# Editing a minibinder against a Thalassolituus FMN-binding protein

The target is an FMN-binding protein from Thalassolituus, or possibly one domain of it. The site lies mainly on its strands, where hydrophobic side chains sit beside charged ones, and extends into loops that include the N-terminus.

Target sequence: MSSNVKTLWLQAEQKQEAQRVANIELRQARIKYWQAGDTCLWILSDIGKERPITFAVVTRAQKIERMEVMVFREARGDEIRLPAYTAQFVDQTLTDDGELSRHVDGISGATYSVRTMKRIARLALLLDRWITPNNASTVVGAE

Starting minibinder, 65 residues: NDEEELSEEEEEEVIDFLKEFIEKYPKYYPLFKIVLKSLAVNDPELQETAEELLEKIEELEEEEQ

The two are predicted to dock like this:
């Protein structure tokens, strides 16, 4: 728990859900993360316009607490790293329909970056859901 | 082996992220410490840098008291 990166091993159904909900094709069988209590750090990448954008996403209790651009690899479109923009992702949750719970503004001239950031946000929320055990027989002790 | 390890490039990117955000997000110091301890154990080339950042977090925690 405290000494190494953790790994979520993805099942076929989870990959299908990521494709449907987040519009991200997960080709690898596993996703890496770190956890302190119920707070997780996810390092996730997906293609922007031509090159991948890497994000650091902090989740807790099926909610995004922070989302930051970790690596941006293009000359343009990095307005998504502005604090006023990243603030829109704080407290986002995933609705039953797989949408972000609050509207996220677009940015003129950074359409691909915005789209990718929203896709990664939805993915991080799915991942947090999947690592939370669902054990109906111990609902009181679940947590 | 079968263990999932971050690549050296990915570890360096995480270190750079922490350097940028360590003072901005003191709420996440417990999480950042776990990340840094993991990196220090897994990559000898990053051990000194990770330990320096751990010490910086501890200093910042004392200043917040």

Every structure and binding outcome here comes from computation, not experiment. Each step edits the best design so far, called the template, and is compared with it. Edits always refer to binder residues.

## Step 1: I34V

I34V is predicted to be tolerated. In helix 2, the shorter side chain trades contact with target Ala36 for target Trp34, so it still finds a hydrophobic partner. The starting design remains the template.

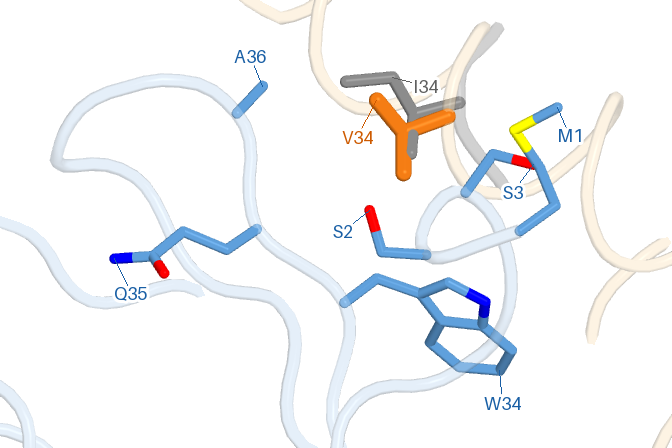
I34V near target Trp34, Gln35 and Ala36, with the old side chain gray, the new one orange and target residues blue. Dashes in these pictures mark polar contacts in a single prediction; the discussion ignores those that don't recur across predictions.

## Step 2: Y25L

Computed binding holds steady with Y25L, which is not kept. Leucine at this loop position still packs against target Arg66 but loses tyrosine's packing and hydrogen bond with target Glu68, suggesting that the hydroxyl is dispensable.

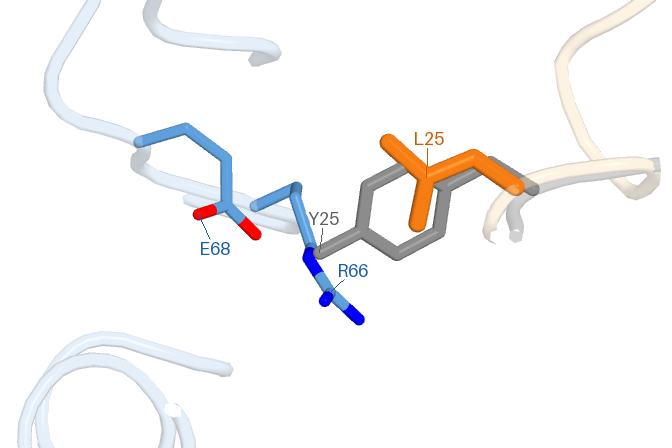
Y25L beside target Arg66 and Glu68.

## Step 3: E13F and L31V

Together, E13F and L31V are predicted to impair binding severely and are dropped. In helix 1, Phe13 gains target Met70 but cannot form glutamate's salt bridge to target Arg73. In helix 2, Val31 reaches target Thr39 but loses Ala36, Leu41 and Val58, perhaps leaving that hydrophobic patch underfilled. Either edit could be responsible.

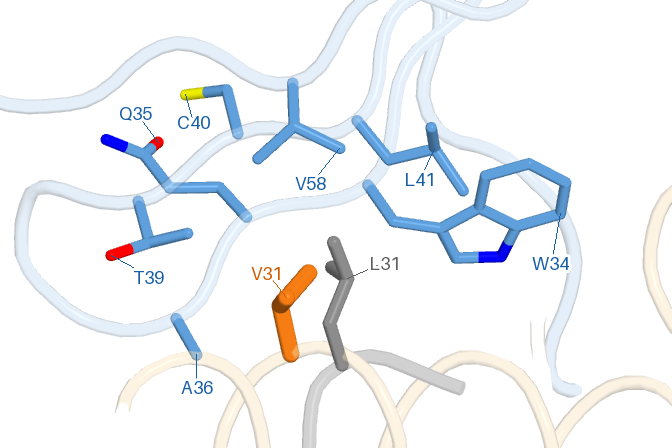
L31V among target Trp34, Ala36, Thr39, Leu41 and Val58.

## Step 4: N42D

N42D leaves predicted affinity about level. Asn42, in helix 2, only grazes target Ser3, and aspartate finds no lasting partner. The salt bridge from binder Glu13 to target Arg73 also disappears, at no evident cost. The template stands.

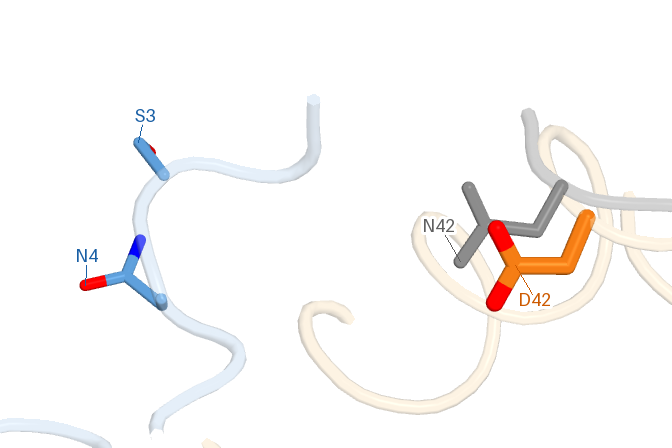
N42D near target Ser3 and Asn4.

## Step 5: E4D and Y25G

Computed binding goes down sharply with E4D and Y25G, so neither is retained. In the N-terminal loop, Asp4 keeps the salt bridge to target Arg30 and adds a backbone hydrogen bond to Lys32, but no longer packs on Thr7, Trp9 or Arg30. Gly25 loses hold of target Arg66 and Glu68 and may make its loop more flexible.

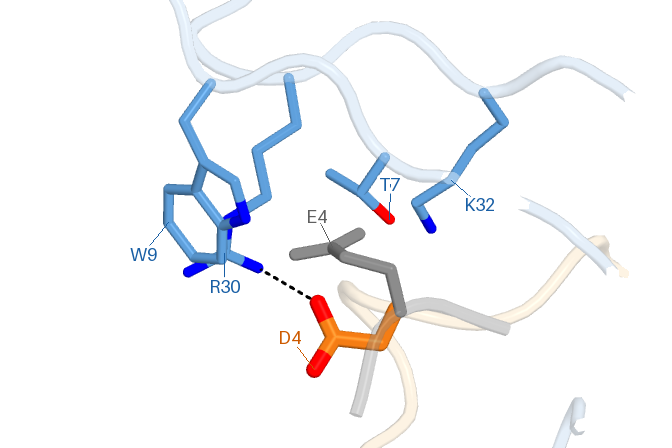
E4D with target Thr7, Trp9, Arg30 and Lys32.

## Step 6: E4D and N42E

E4D paired with N42E is predicted to be tolerated, without displacing the template. Asp4 again keeps its salt bridge to target Arg30, while Glu42 has no stable partner. This points to Y25G as the likelier problem in step 5: leucine can stand in for tyrosine, but some side chain seems necessary.

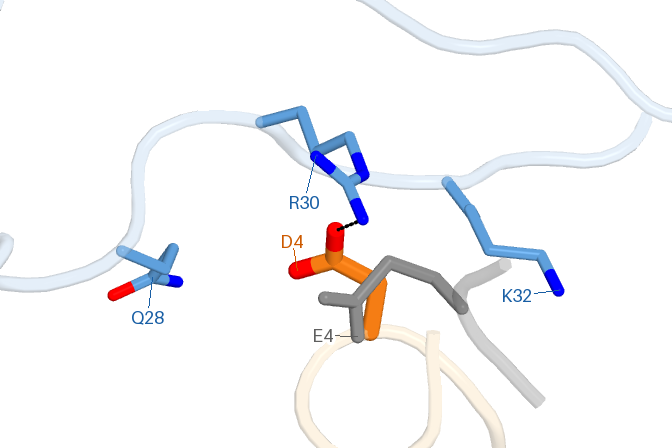
E4D near target Gln28, Arg30 and Lys32, with the old binder overlaid on the new pose.

## Step 7: L6F

L6F is predicted to improve binding. In the N-terminal loop, phenylalanine keeps leucine's contacts with target Lys32 and Trp34 and extends to Val5 and Ile43. The larger ring probably covers this hydrophobic surface more fully. Binder Glu4 lets go of target Arg30, while binder Ser38 gains a hydrogen bond to target Trp34, a bond also seen in steps 2, 4 and 5 without a net benefit. This design becomes the template.

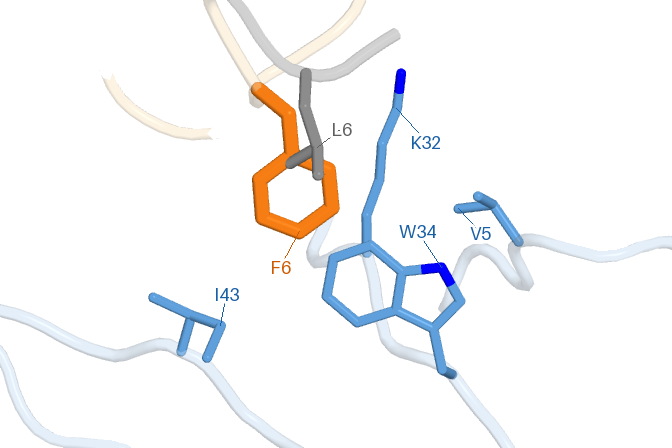
L6F against target Val5, Lys32, Trp34 and Ile43.

## Step 8: E4D

On its own, E4D is expected neither to help nor to hurt. Glu4 now only brushes target Lys32, and aspartate makes similarly faint contacts, so little seems to depend on this position. The edit is not kept.

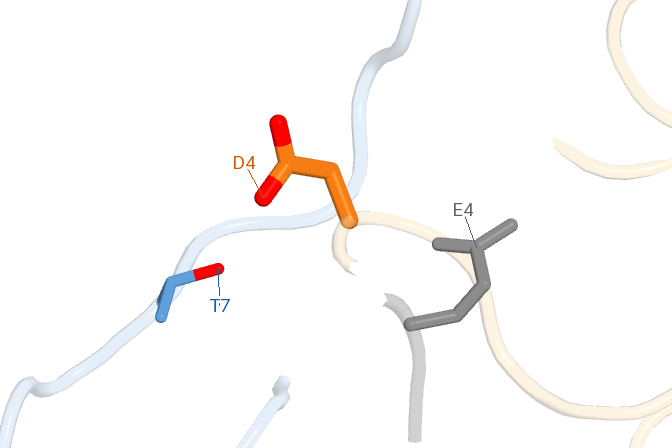
E4D near target Thr7, with the old binder overlaid on the new pose.

## Step 9: E5R and F17Q

Predicted affinity is much lower with E5R and F17Q, and both are discarded. Arg5 loses glutamate's faint loop contact with target Lys32. In helix 1, Gln17 keeps target Met70 and hydrogen-bonds to the Val69 backbone, but gives up the ring's packing on Ala56 and Glu68. The pose shifts, and binder Phe6 leaves target Lys32 and Trp34. Losing a hydrophobic anchor is a plausible cause, though the charge reversal may contribute.

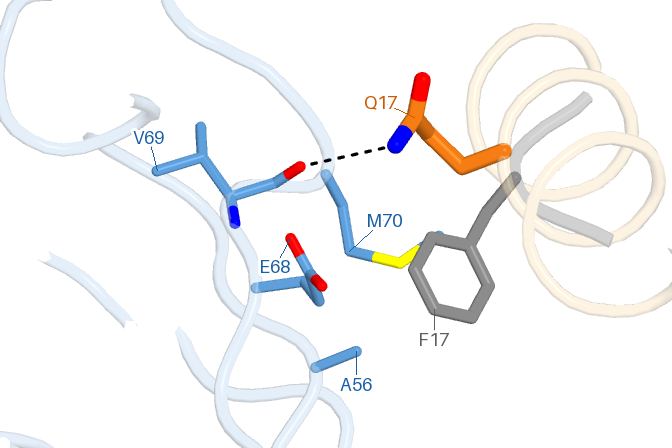
F17Q with target Ala56, Glu68, Val69 and Met70.

## Step 10: F21H and Y28K

F21H with Y28K is predicted to be highly damaging. In helix 1, His21 scarcely reaches target Glu68, against which phenylalanine packs. In the loop, Lys28 keeps target Thr39 and Val58, loses Arg66 and replaces a hydrogen bond to Glu65 with a salt bridge. Binder Lys27 loses its own bridge to that glutamate, so the new charge may merely displace an existing partner. The template is unchanged.

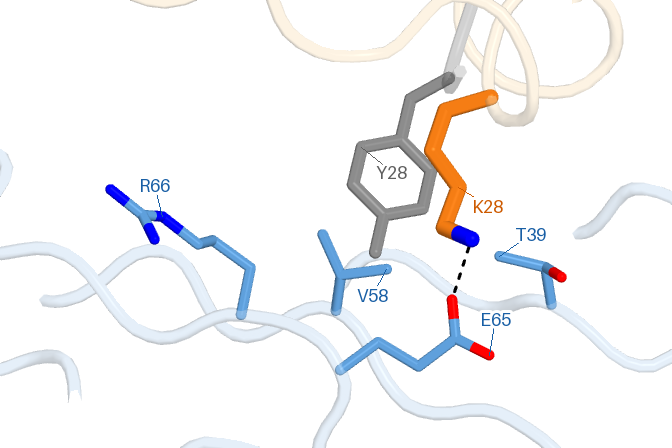
Y28K among target Thr39, Val58, Glu65 and Arg66.

## Step 11: P30N

Computed binding hardly moves with P30N, which is set aside. Both proline and asparagine only skim target Ala36 from helix 2, consistent with a peripheral position.

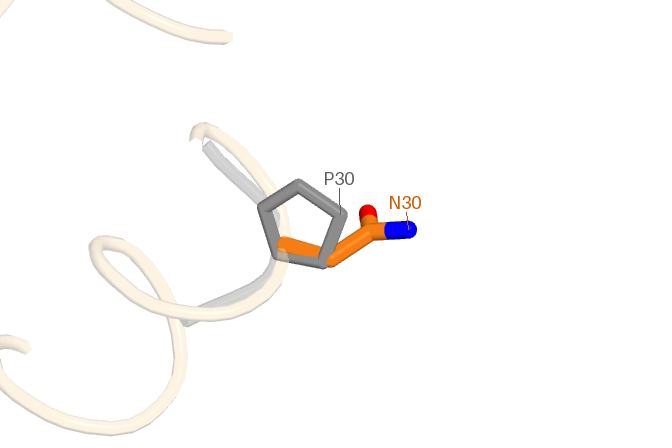
P30N, with no target residue near enough to draw.

## Step 12: E13L and L39Y

E13L and L39Y together are expected to hurt considerably and are not adopted. Leu13 keeps target Val71 but loses the Arg73 salt bridge. In helix 2, Tyr39 packs on target Trp34, which leucine hardly reaches. Binder Val14 and Ser38 lose their contacts with that tryptophan, and binder Phe6 loses target Ile43, so the new ring may crowd its neighbours.

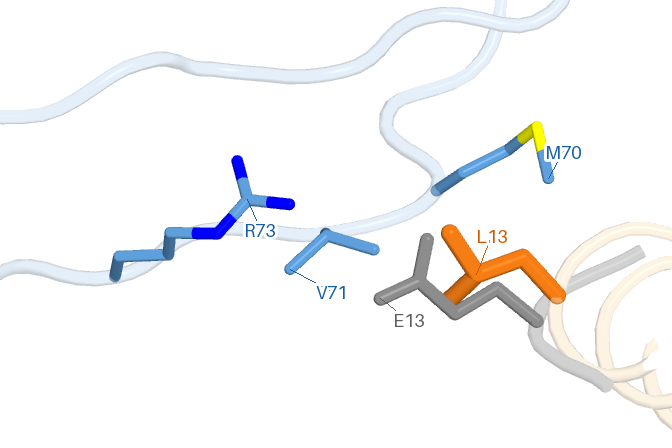
E13L beside target Met70, Val71 and Arg73.

## Step 13: E13M and Y28S

Computed binding goes down with E13M and Y28S, leaving the template in place. Met13 adds packing on target Met70 but forfeits the Arg73 salt bridge. Ser28 preserves the hydrogen bond to target Glu65 but none of tyrosine's packing, hinting that a hydroxyl alone is insufficient. The two effects cannot be separated.

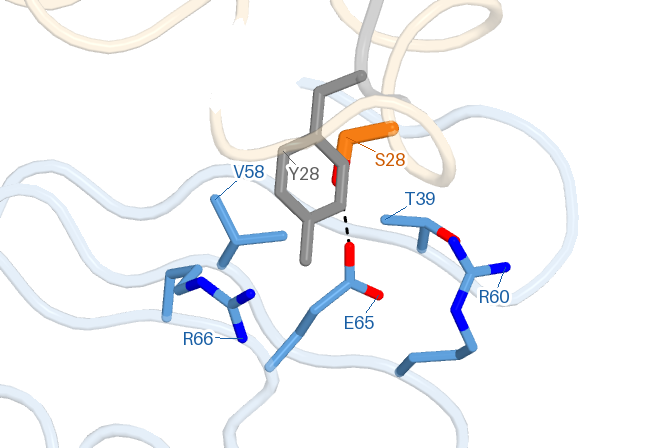
Y28S near target Thr39, Val58, Glu65 and Arg66.

## Step 14: F6L and Y28D

F6L with Y28D is predicted to impair binding, and neither is carried forward. Leu6 retains only target Lys32, undoing the edit from step 7. Asp28 forms a salt bridge with target Arg66 but loses Thr39 and Val58 and sits near Glu65, where like charges probably repel.

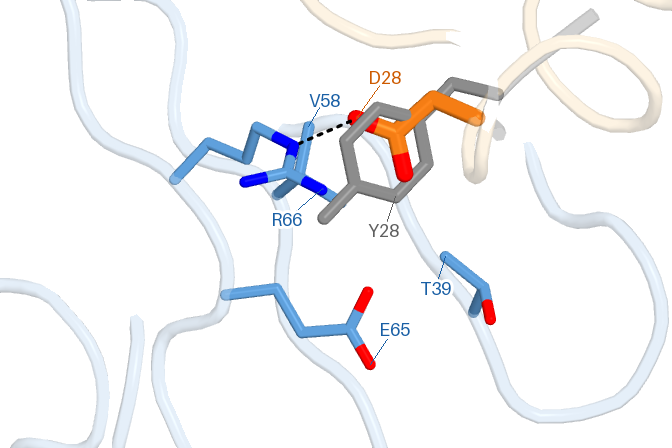
Y28D near target Thr39, Val58, Glu65 and Arg66.

## Step 15: V14I and Y25L

Predicted affinity is essentially unchanged by V14I and Y25L, so the template stays. In helix 1, isoleucine meets the same target residues as valine: Trp34, Ile43 and Met70. Leu25 again keeps target Arg66 without the Glu68 hydrogen bond.

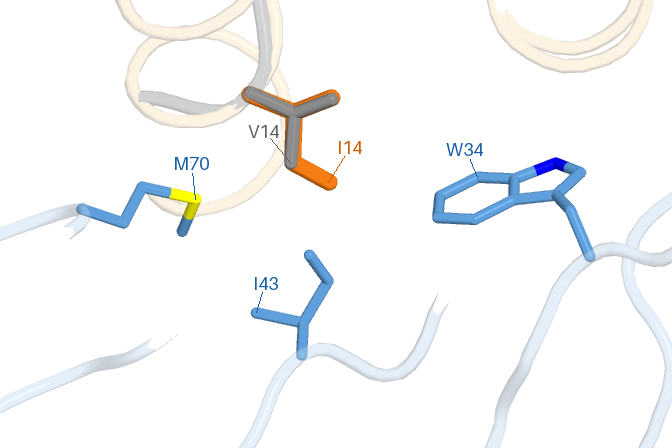
V14I against target Trp34, Ile43 and Met70.

## Step 16: F21K and I34V

The combination of F21K and I34V is predicted to be advantageous. Lys21 still packs against target Glu68 and adds a salt bridge, a natural match for an acidic partner. Binder Val34 switches from target Ala36 to Trp34. Since I34V was neutral on the earlier template, lysine is the likelier contributor, though it is never tested alone. Both edits enter the template.

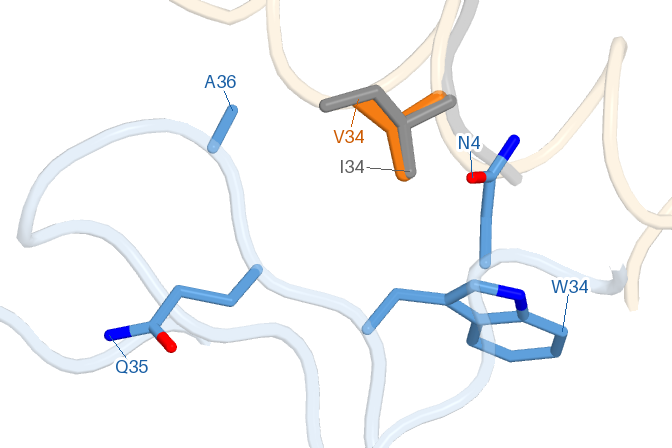
I34V near target Asn4, Trp34, Gln35 and Ala36.

## Step 17: K27Q and V35A

K27Q and V35A are predicted to be tolerated but are not kept. In the loop, Gln27 gives up the salt bridge to target Glu65 and only brushes Arg66. In helix 2, Ala35 still packs on target Trp34. Neither the charge nor the extra bulk appears essential.

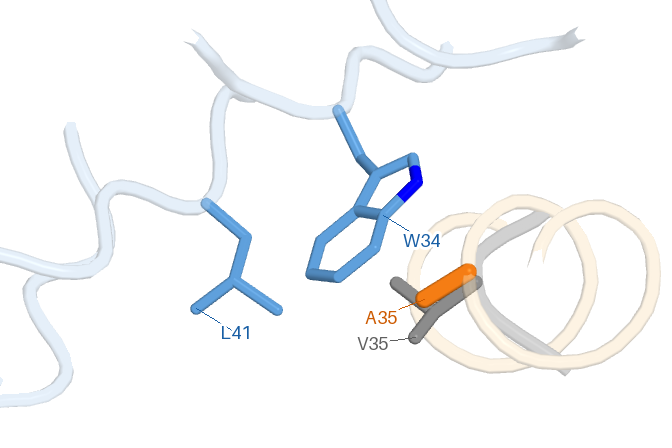
V35A beside target Trp34 and Leu41.

## Step 18: V14I

V14I alone makes no real difference to computed binding. Contacts with target Trp34, Ile43 and Met70 persist, so the extra carbon apparently fits without adding much. The template keeps valine.

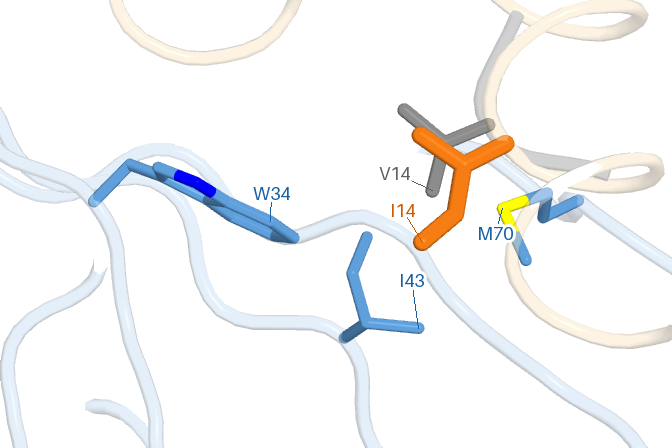
V14I with target Trp34, Ile43 and Met70.

## Step 19: F17R and V34M

Predicted affinity is far lower with F17R and V34M, which are dropped. No reliable pose emerges, so new contacts cannot be described. Arginine replaces the ring that lies on target Ala56, Glu68 and Met70, and methionine replaces a valine against target Trp34. As in step 9, a polar residue at binder position 17 is suspect, but is not isolated.

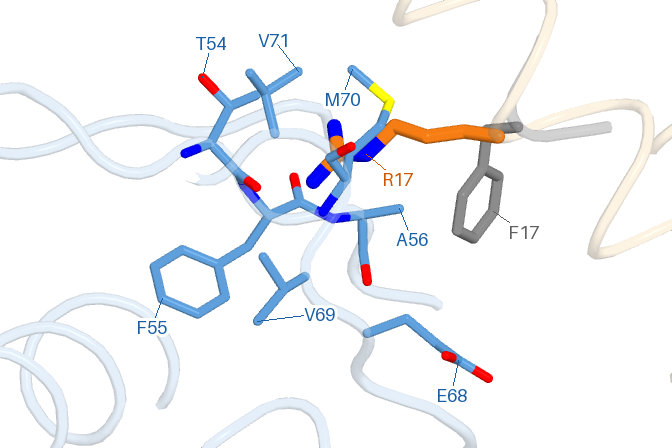
F17R near target Ala56, Glu68 and Met70, with the variant overlaid on the earlier design's pose.

## What this target wants from a binder

The best design comes from step 16 and carries L6F, F21K and I34V. Its interface is confidently modelled, and its predicted affinity is higher than the starting design's.

Final sequence: NDEEEFSEEEEEEVIDFLKEKIEKYPKYYPLFKVVLKSLAVNDPELQETAEELLEKIEELEEEEQ

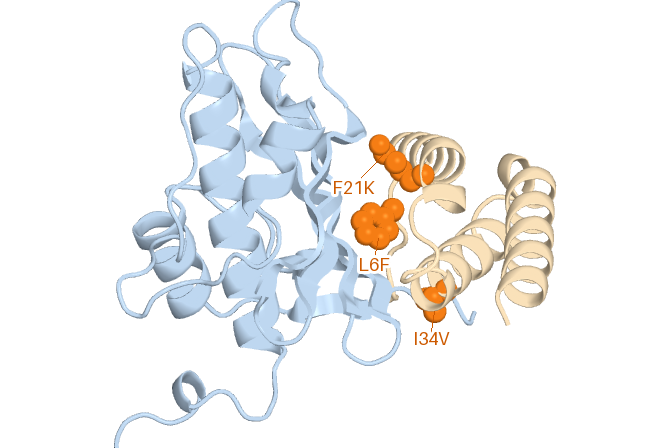
The final complex, with the target pale blue, the binder pale orange and side chains that differ from the start as orange spheres.

The predictions favor hydrophobic coverage of target Trp34 and its neighbours: phenylalanine at binder position 6, valine or isoleucine at 14, and modest aliphatic side chains at 34 and 35. They also favor keeping binder Phe17 over target Ala56 and Met70, and binder Leu31 against target Leu41 and Val58, although both were only changed in paired edits.

Along the charged part of the site, the predictions favor binder Lys21 opposite target Glu68, tyrosine or leucine at 25 against target Arg66, and binder Tyr28, which combines packing with a hydrogen bond to target Glu65. Binder Glu13 is the cautious choice: every pair with a hydrophobic replacement lowers computed binding, yet its salt bridge to target Arg73 can lapse without evident cost. Binder positions 4, 27, 30 and 42 accept the substitutions tried.

On the evidence of paired edits, the predictions argue against polar residues at binder position 17, glycine at 25, small or charged residues at 28, a shorter side chain at 31 and a bulky ring at 39.